# Nanobody substitutions against a Patescibacteria triosephosphate isomerase

The nanobody covers a mostly helical surface of triosephosphate isomerase from the Patescibacteria group, together with nearby loops and a stretch near the N-terminus. Hydrophobic side chains lie there among many lysines and arginines. All structures and binding changes described here are computed predictions, not laboratory measurements.

Target sequence: MYNLKMAKKIIIANWKMNPETGEKAKELFSLSRKAALKLKNTKVVICPPNIYFQSLGGLASKSGRISMGAQDVSIFSGSGPQTGEISAEMLKKIGVEYVILGHSSRRELGESGSDINKKIKNSLATGLKPILCVGEKERCDNGEFMKVVEAQLKESLDGLKSEKSLKNLIIAYEPVWAISKKGSFKADNPDSVFGMSIFIRKTLAAILGEDAVKKIPIIYGGSVASQTVKDFLERGGVNGLLVGGKSLVAKEFEEILKIADSSK

Starting nanobody, numbered sequentially along its chain: QLQLVESGGGLVQAGGSMRLSCAASGSIIARIMGWHRQAPGKQRELVAAININGTFYDDSVKGRFTISRDNTKNTVYLQMNSLKVEDTAVYYCARTDKEDNRQNYYWGQGTQVTVSS

The two are predicted to dock like this:
Amino acid sequence: MYNLKMAKKIIIANWKMNPETGEKAKELFSLSRKAALKLKNTKVVICPPNIYFQSLGGLASKSGRISMGAQDVSIFSGSGPQTGEISAEMLKKIGVEYVILGHSSRRELGESGSDINKKIKNSLATGLKPILCVGEKERCDNGEFMKVVEAQLKESLDGLKSEKSLKNLIIAYEPVWAISKKGSFKADNPDSVFGMSIFIRKTLAAILGEDAVKKIPIIYGGSVASQTVKDFLERGGVNGLLVGGKSLVAKEFEEILKIADSSK
Amino acid sequence: QLQLVESGGGLVQAGGSMRLSCAASGSIIARIMGWHRQAPGKQRELVAAININGTFYDDSVKGRFTISRDNTKNTVYLQMNSLKVEDTAVYYCARTDKEDNRQNYYWGQGTQVTVSS
């Protein structure tokens, strides 16, 4: 097809609470960076635990092909007396560009939509690029799962309709039932993800307006394997992936990146 | 420049059927195609969308409307059955491109559908 171009993609590696040591973190990052520098159509974001940012920061790509993200941020801004908190401003000053917000593991610990809303506002105000995770715990025939995702979007994005930095927002659709657990692999299918990507776009348009929402990428955050990456990117209506466990194995992550880069 | 031309609208009695067509001046292969509608005094809303194999339908039209495509003619259709007065609106065809890591929309001029009681 003469006019068909390779789509630009974003692949976000959520390392979660891994790896256990800084030496393993440097090794994993160096291999992932090497793979990312070969890509032509794909941006890579690595999201390590906060303790590794300074040791990894000198290894980040100058080309902007690879960036770093945080796995969370404080509801409080600036600096202050809040013991244990790390603000968006602190992250920005050490070269972090992205932040994962509203991940299912945080929601399981009781993080509210109001908390996530504050984190998004603080992140956007500092020039960070928030990655808002949404997703249902269960899929049922009556469609109630869609109301769950709608509510998550409405609560998290309340008061943001006039926000000029909305182009920095990313939505990650991460159905909780499709996240790998205890060695099992369970994935959504690309056509179902397509339906949800459209539903999310419709919901965003109602909250933020049509013009604002057309610039907001949607990515898929459920389990993927190298055999299915192309299907999700080409048929799922998504602009990229949020990769968990597979991002921790350098060879597997490299293969995912290669396939994503050659996907339409 | 891409053009989307809707046709097939008009007046129909409640309970009736109508088929809308959207002819694209360029390829629709590997594109997300959609139908949106704007009723008097309301915001434009997505009705249905289709890619290669996947479809989406708004709850208000599920079971009554069917979106389909003919890639050789670069045309998208909306078959509307069991029409209700509430379906009265201007219907717009849209193409959504994802060549960047974002979405770009292209719109047709719209076709009026009026459902009389």

The starting nanobody is the first working design. Its Ile32, Ala49 and Phe56 cover the target helix from Phe194 to Lys202, and its Asp58 forms a salt bridge with that lysine.

## Arg31Leu, Asn51Tyr and Tyr105Trp

In the binder, CDR1 Arg31 has no steady contact, CDR2 Asn51 touches target Phe194 and hydrogen-bonds to the Arg235 backbone, and CDR3 Tyr105 rests against target Lys214. The predicted consequence of replacing them with leucine, tyrosine and tryptophan is weakened binding, so none is kept. No reliable pose emerges. Tyrosine may crowd position 51, but the three effects cannot be separated.

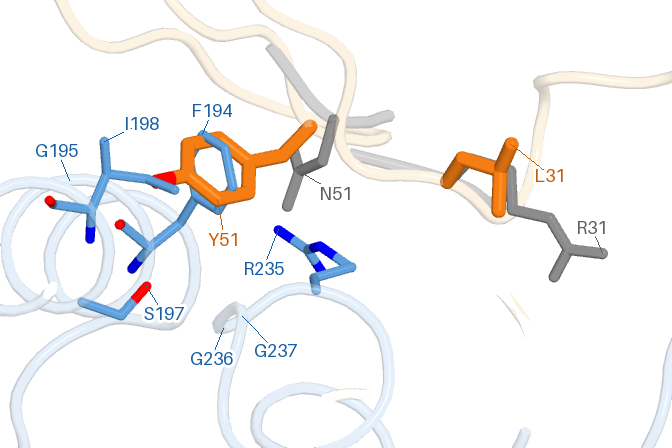
Asn51Tyr and Arg31Leu are overlaid on the earlier pose near target Phe194 and Arg235, with old side chains gray, new ones orange and target residues blue. The close-ups each come from a single predicted structure, whose polar contacts are dashed; the description keeps to bonds found in a majority of the models.

## Arg102Ser

Arg102Ser shortens a CDR3 residue that hydrogen-bonds to the backbone of target Lys215. The expected effect is that binding gets weaker, and arginine stays. The variant's pose is uncertain, though serine may be too short to reach the target.

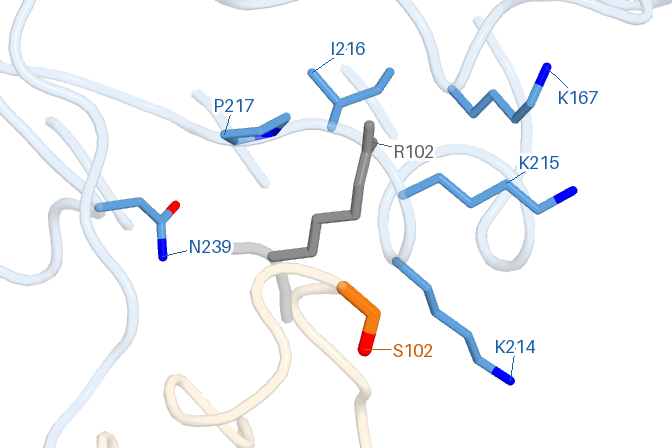
Arg102Ser is shown with target Lys214, Lys215 and Asn239.

## Asn51Gly

Asn51Gly removes the CDR2 side chain that meets target Phe194 and Arg235. The variant's predicted affinity increases greatly, and it becomes the working design. Glycine only grazes Phe194, but binder Ile52 now lies against target Arg235 and binder Arg31 against target Leu4, while binder Gln103 loses its packing with target Lys214. Removing the side chain probably lets CDR2 settle more closely, which may be worth more than the hydrogen bond.

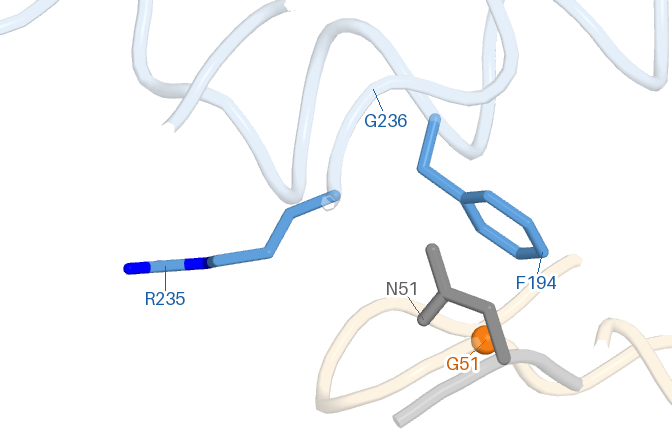
Asn51Gly is shown with target Phe194, Arg235 and Gly236.

## Ile29Val

Ile29Val trims a CDR1 residue that brushes target Leu4. The modelled consequence is preserved binding, and the substitution is not carried forward. Valine makes the same faint contact, suggesting a peripheral position.

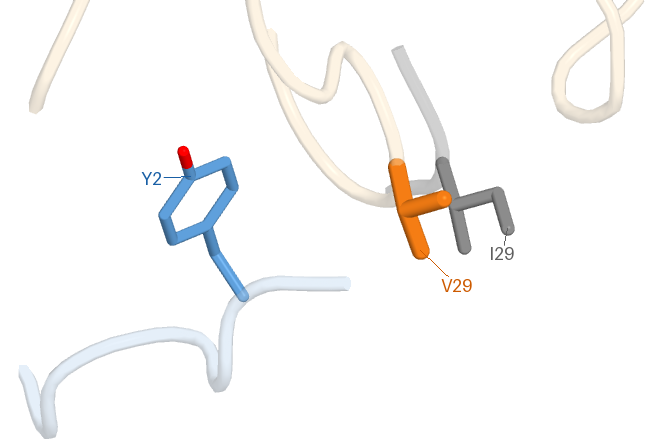
Ile29Val is shown with target Tyr2.

## Asn101Leu

Asn101Leu changes a CDR3 residue in light contact with target Lys8 to Ile10, Lys214, Lys215, Pro217 and Asn239. Binding is expected to get much weaker, so the working design keeps asparagine. Without a dependable pose, the contacts cannot explain the loss. This version of the loop may need asparagine to hold its shape.

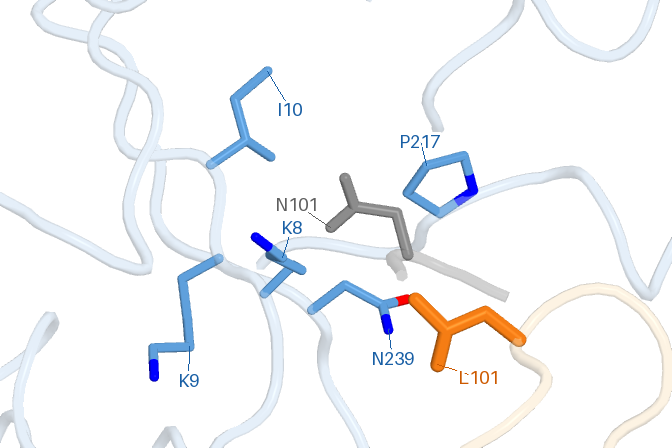
Asn101Leu is overlaid on the earlier pose near target Lys8, Lys9 and Ile10.

## Gln103Leu

Gln103Leu replaces a CDR3 residue that leans on target Arg201 and shares a backbone hydrogen bond with target Lys214. Predicted affinity increases, making this the working design. Leucine contacts target Ile198 and Arg201, and covering that nonpolar surface plausibly explains the gain.

Binder Ile32, Asp100 and Asn101 also gain contacts with target Ile198, Lys214 and Arg201, respectively. Binder Asp58 loses its packing against target Lys202, and binder Lys98 its hydrogen bonds to target Leu233 and Val238.

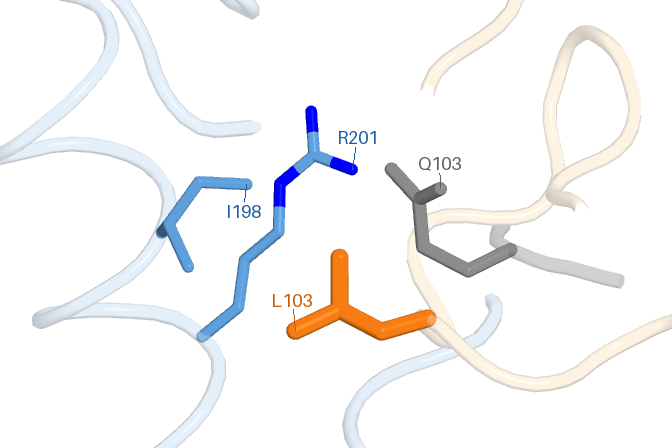
Gln103Leu is shown with target Ile198 and Arg201, the old binder overlaid on the new pose.

## Asn53Arg, Lys98Leu and Asn101Leu

CDR2 Asn53 hydrogen-bonds to target Asp191, and CDR3 Lys98 to the backbone of target Lys5. Binder Asn101 now hydrogen-bonds to target Arg201, Lys214, Ile216 and Asn239. The computed consequence of substituting arginine and two leucines is preserved binding, and the working design stands.

The pose shifts. Arg53 forms a salt bridge with target Asp191 but sits near the like charge of target Arg235. Leu98 meets target Gly237, and Leu101 meets target Lys8 to Ile10, Pro217 and Asn239. These gains may offset the repulsion and the lost hydrogen bonds.

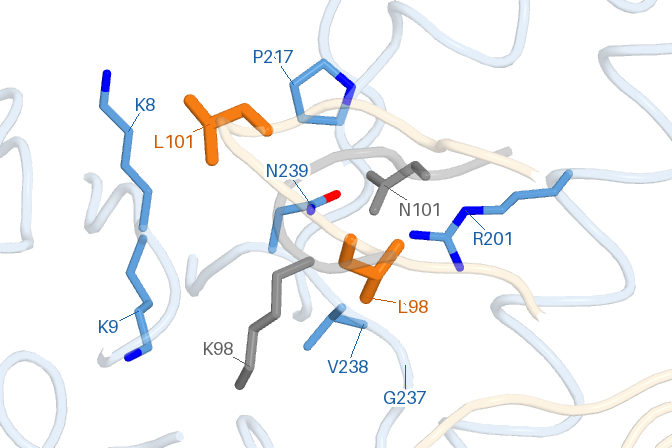
Asn101Leu and Lys98Leu are shown with target Lys8, Lys9 and Gly237, the old binder overlaid on the new pose.

## Thr96Met, Lys98Leu and Asn101Leu

The same two hydrogen-bonding residues become leucines, this time alongside Thr96Met, at a CDR3 position with no steady contact. The expected effect is stronger binding, and all three substitutions enter the working design.

Met96 skims target Ile198, Leu98 covers target Gly237 and Val238, and Leu101 lies along target Lys8 to Ile10. Framework Glu45 and Leu46 engage target Lys202 through a salt bridge and a backbone hydrogen bond. Binder Leu103 pairs its backbone with target Lys214, while binder Ile32, Asp100 and Arg102 give up some packing. The loop seems to trade polar contacts for nonpolar ones, though no single substitution can take the credit.

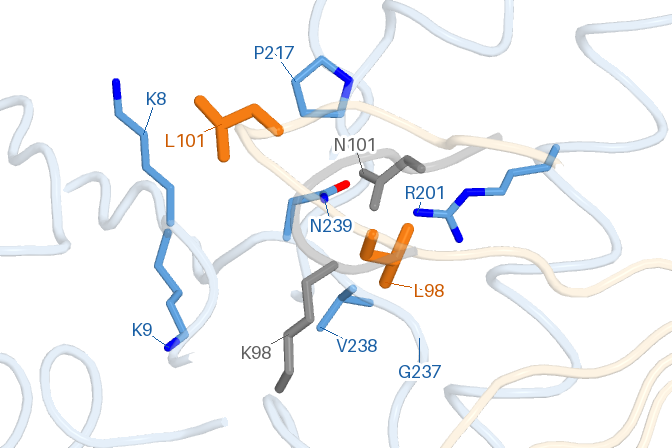
Asn101Leu and Lys98Leu are shown with target Lys8, Gly237 and Val238, the old binder overlaid on the new pose.

## Arg102Gln

Arg102Gln removes the charge from a CDR3 residue that now only grazes target Lys214 and Asn239. Predicted affinity is maintained, and arginine stays. Glutamine lightly touches the same residues and target Lys5, so the charge appears dispensable in this loop arrangement.

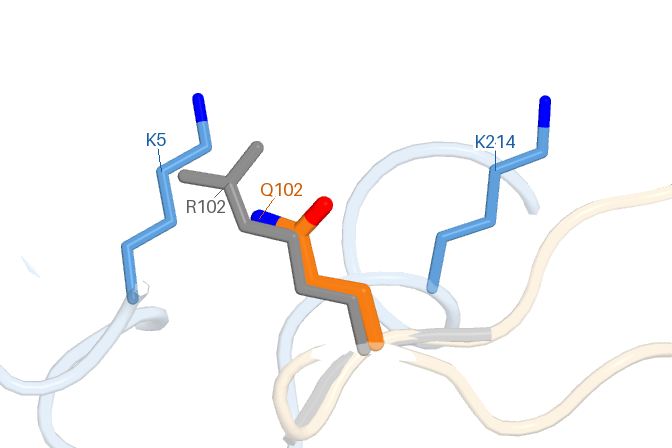
Arg102Gln is shown with target Lys5 and Lys214.

## Tyr105Asp

Tyr105Asp puts an acid in place of the CDR3 ring resting on target Lys214. The predicted consequence is preserved binding, leaving the working design unchanged. Aspartate forms a salt bridge with that lysine, and framework Arg44 forms another with target Glu210. Charge pairing apparently compensates for the lost packing.

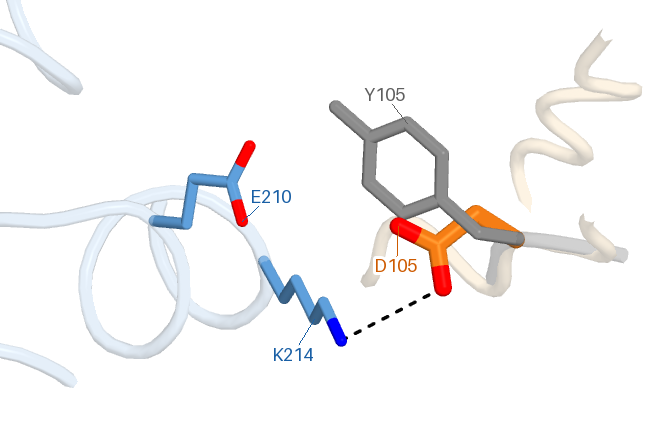
Tyr105Asp is shown with target Glu210 and Lys214.

## Ala30Asp

Ala30Asp adds a charge where CDR1 brushes target Leu4. Binding is expected to get neither stronger nor weaker, and alanine stays. Aspartate just reaches target Lys264, while binder Arg31 loses its packing with target Leu4. These edge contacts probably contribute little.

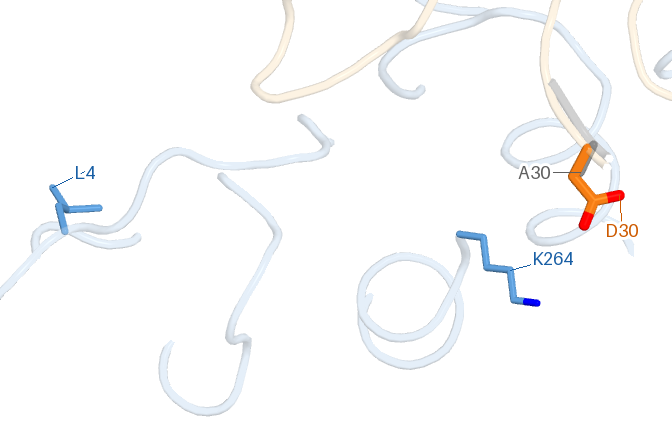
Ala30Asp is shown with target Leu4 and Lys264.

## Gly54Asn

Gly54Asn adds a side chain where CDR2 skims target Asp191 and Phe194. Computed affinity is maintained, and glycine is retained. Asparagine presses against both residues and hydrogen-bonds to target Asp191 and the Arg235 backbone. Binder Arg44, Leu46 and Trp107 gain contacts, but binder Ile52 loses its packing with Arg235. The new bonds may only repay the cost of displacing water.

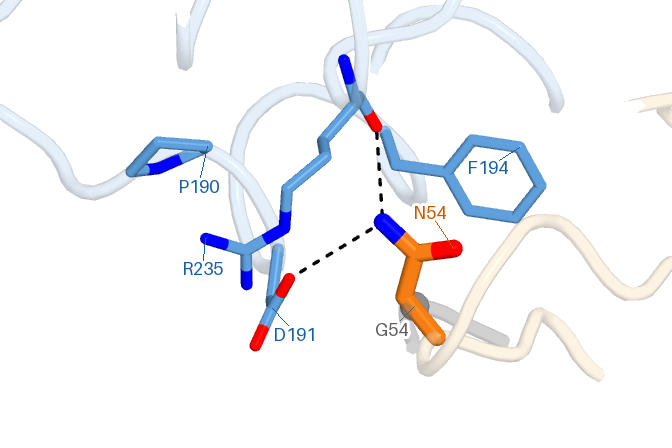
Gly54Asn is shown with target Asp191, Phe194 and Arg235.

## Leu101Phe

Leu101Phe enlarges the CDR3 side chain lying along target Lys8 to Ile10. The modelled consequence is preserved binding, so leucine stays. The ring keeps those contacts and adds target Pro217 and Asn239, while binder Asp100 meets target Lys8. The site seems to have spare room, with leucine already supplying the useful packing.

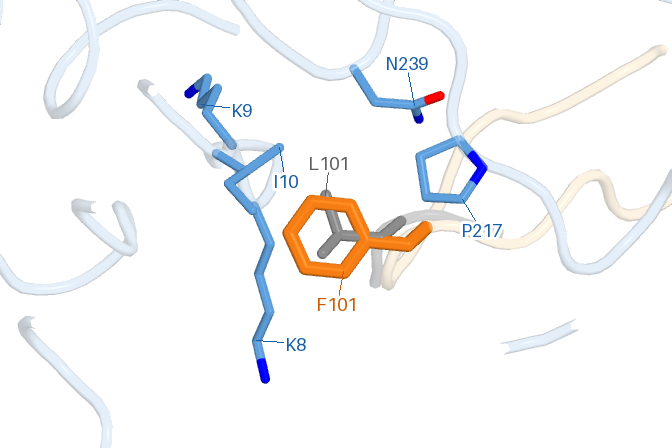
Leu101Phe is shown with target Lys8, Ile10, Pro217 and Asn239.

## Leu98Ser, Asp100Gln and Leu101Thr

In CDR3, Leu98 covers target Gly237 and Val238, Asp100 grazes target Lys8, and Leu101 lies along target Lys8 to Ile10. With serine, glutamine and threonine in their places, binding is expected to get much weaker, and none is kept.

Ser98 hydrogen-bonds to target Asn239, Gln100 contacts target Lys8, and Thr101 sits against target Pro217 and Asn239. Binder Glu45 loses its salt bridge with target Lys202. Losing both leucines' packing is a plausible cause, although the substitutions are not tested separately.

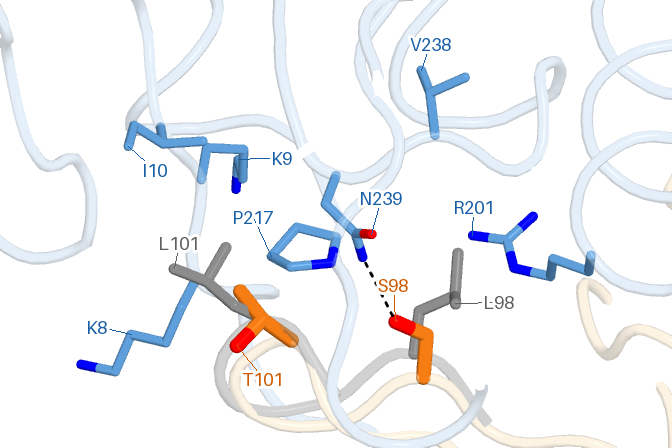
Leu101Thr and Leu98Ser are shown with target Lys8, Pro217, Val238 and Asn239.

## The design with Asn51Gly, Thr96Met, Lys98Leu, Asn101Leu and Gln103Leu

The best design overall carries these five substitutions. Its interface is modelled with confidence, and it is predicted to bind far better than the start.

Final sequence: QLQLVESGGGLVQAGGSMRLSCAASGSIIARIMGWHRQAPGKQRELVAAIGINGTFYDDSVKGRFTISRDNTKNTVYLQMNSLKVEDTAVYYCARMDLEDLRLNYYWGQGTQVTVSS

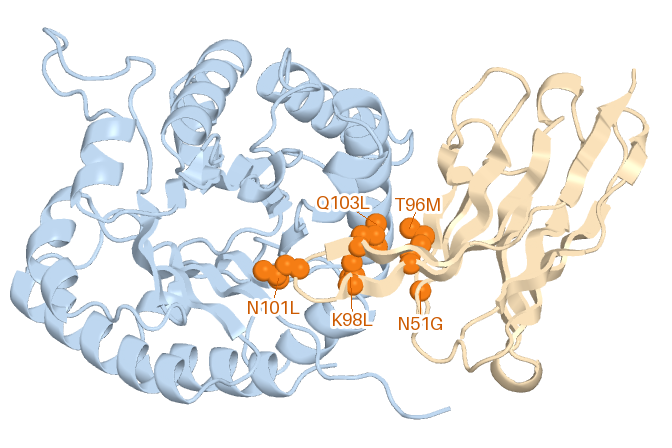
The final complex shows the target in pale blue and the binder in pale orange, with side chains that differ from the start as orange spheres.

The predictions favor a binder that covers the target's Phe194 to Lys202 helix with nonpolar Ile32, Ala49 and Phe56, and pairs acidic Glu45 and Asp58 with target Lys202. These positions are never varied, so their roles rest on modelled contacts alone. The clearest single gains come from glycine at binder position 51 and leucine at 103.

In the binder's CDR3, the predictions also favor Met96, Leu98 and Leu101 as a group, with phenylalanine acceptable at 101 and either tyrosine or aspartate at 105. They argue against introducing Leu101 alone into the original loop, shortening Arg102 to serine in that loop, and probably against bulk at 51 or small polar residues at both 98 and 101. Extra polar side chains at 30 and 54 bring no predicted benefit.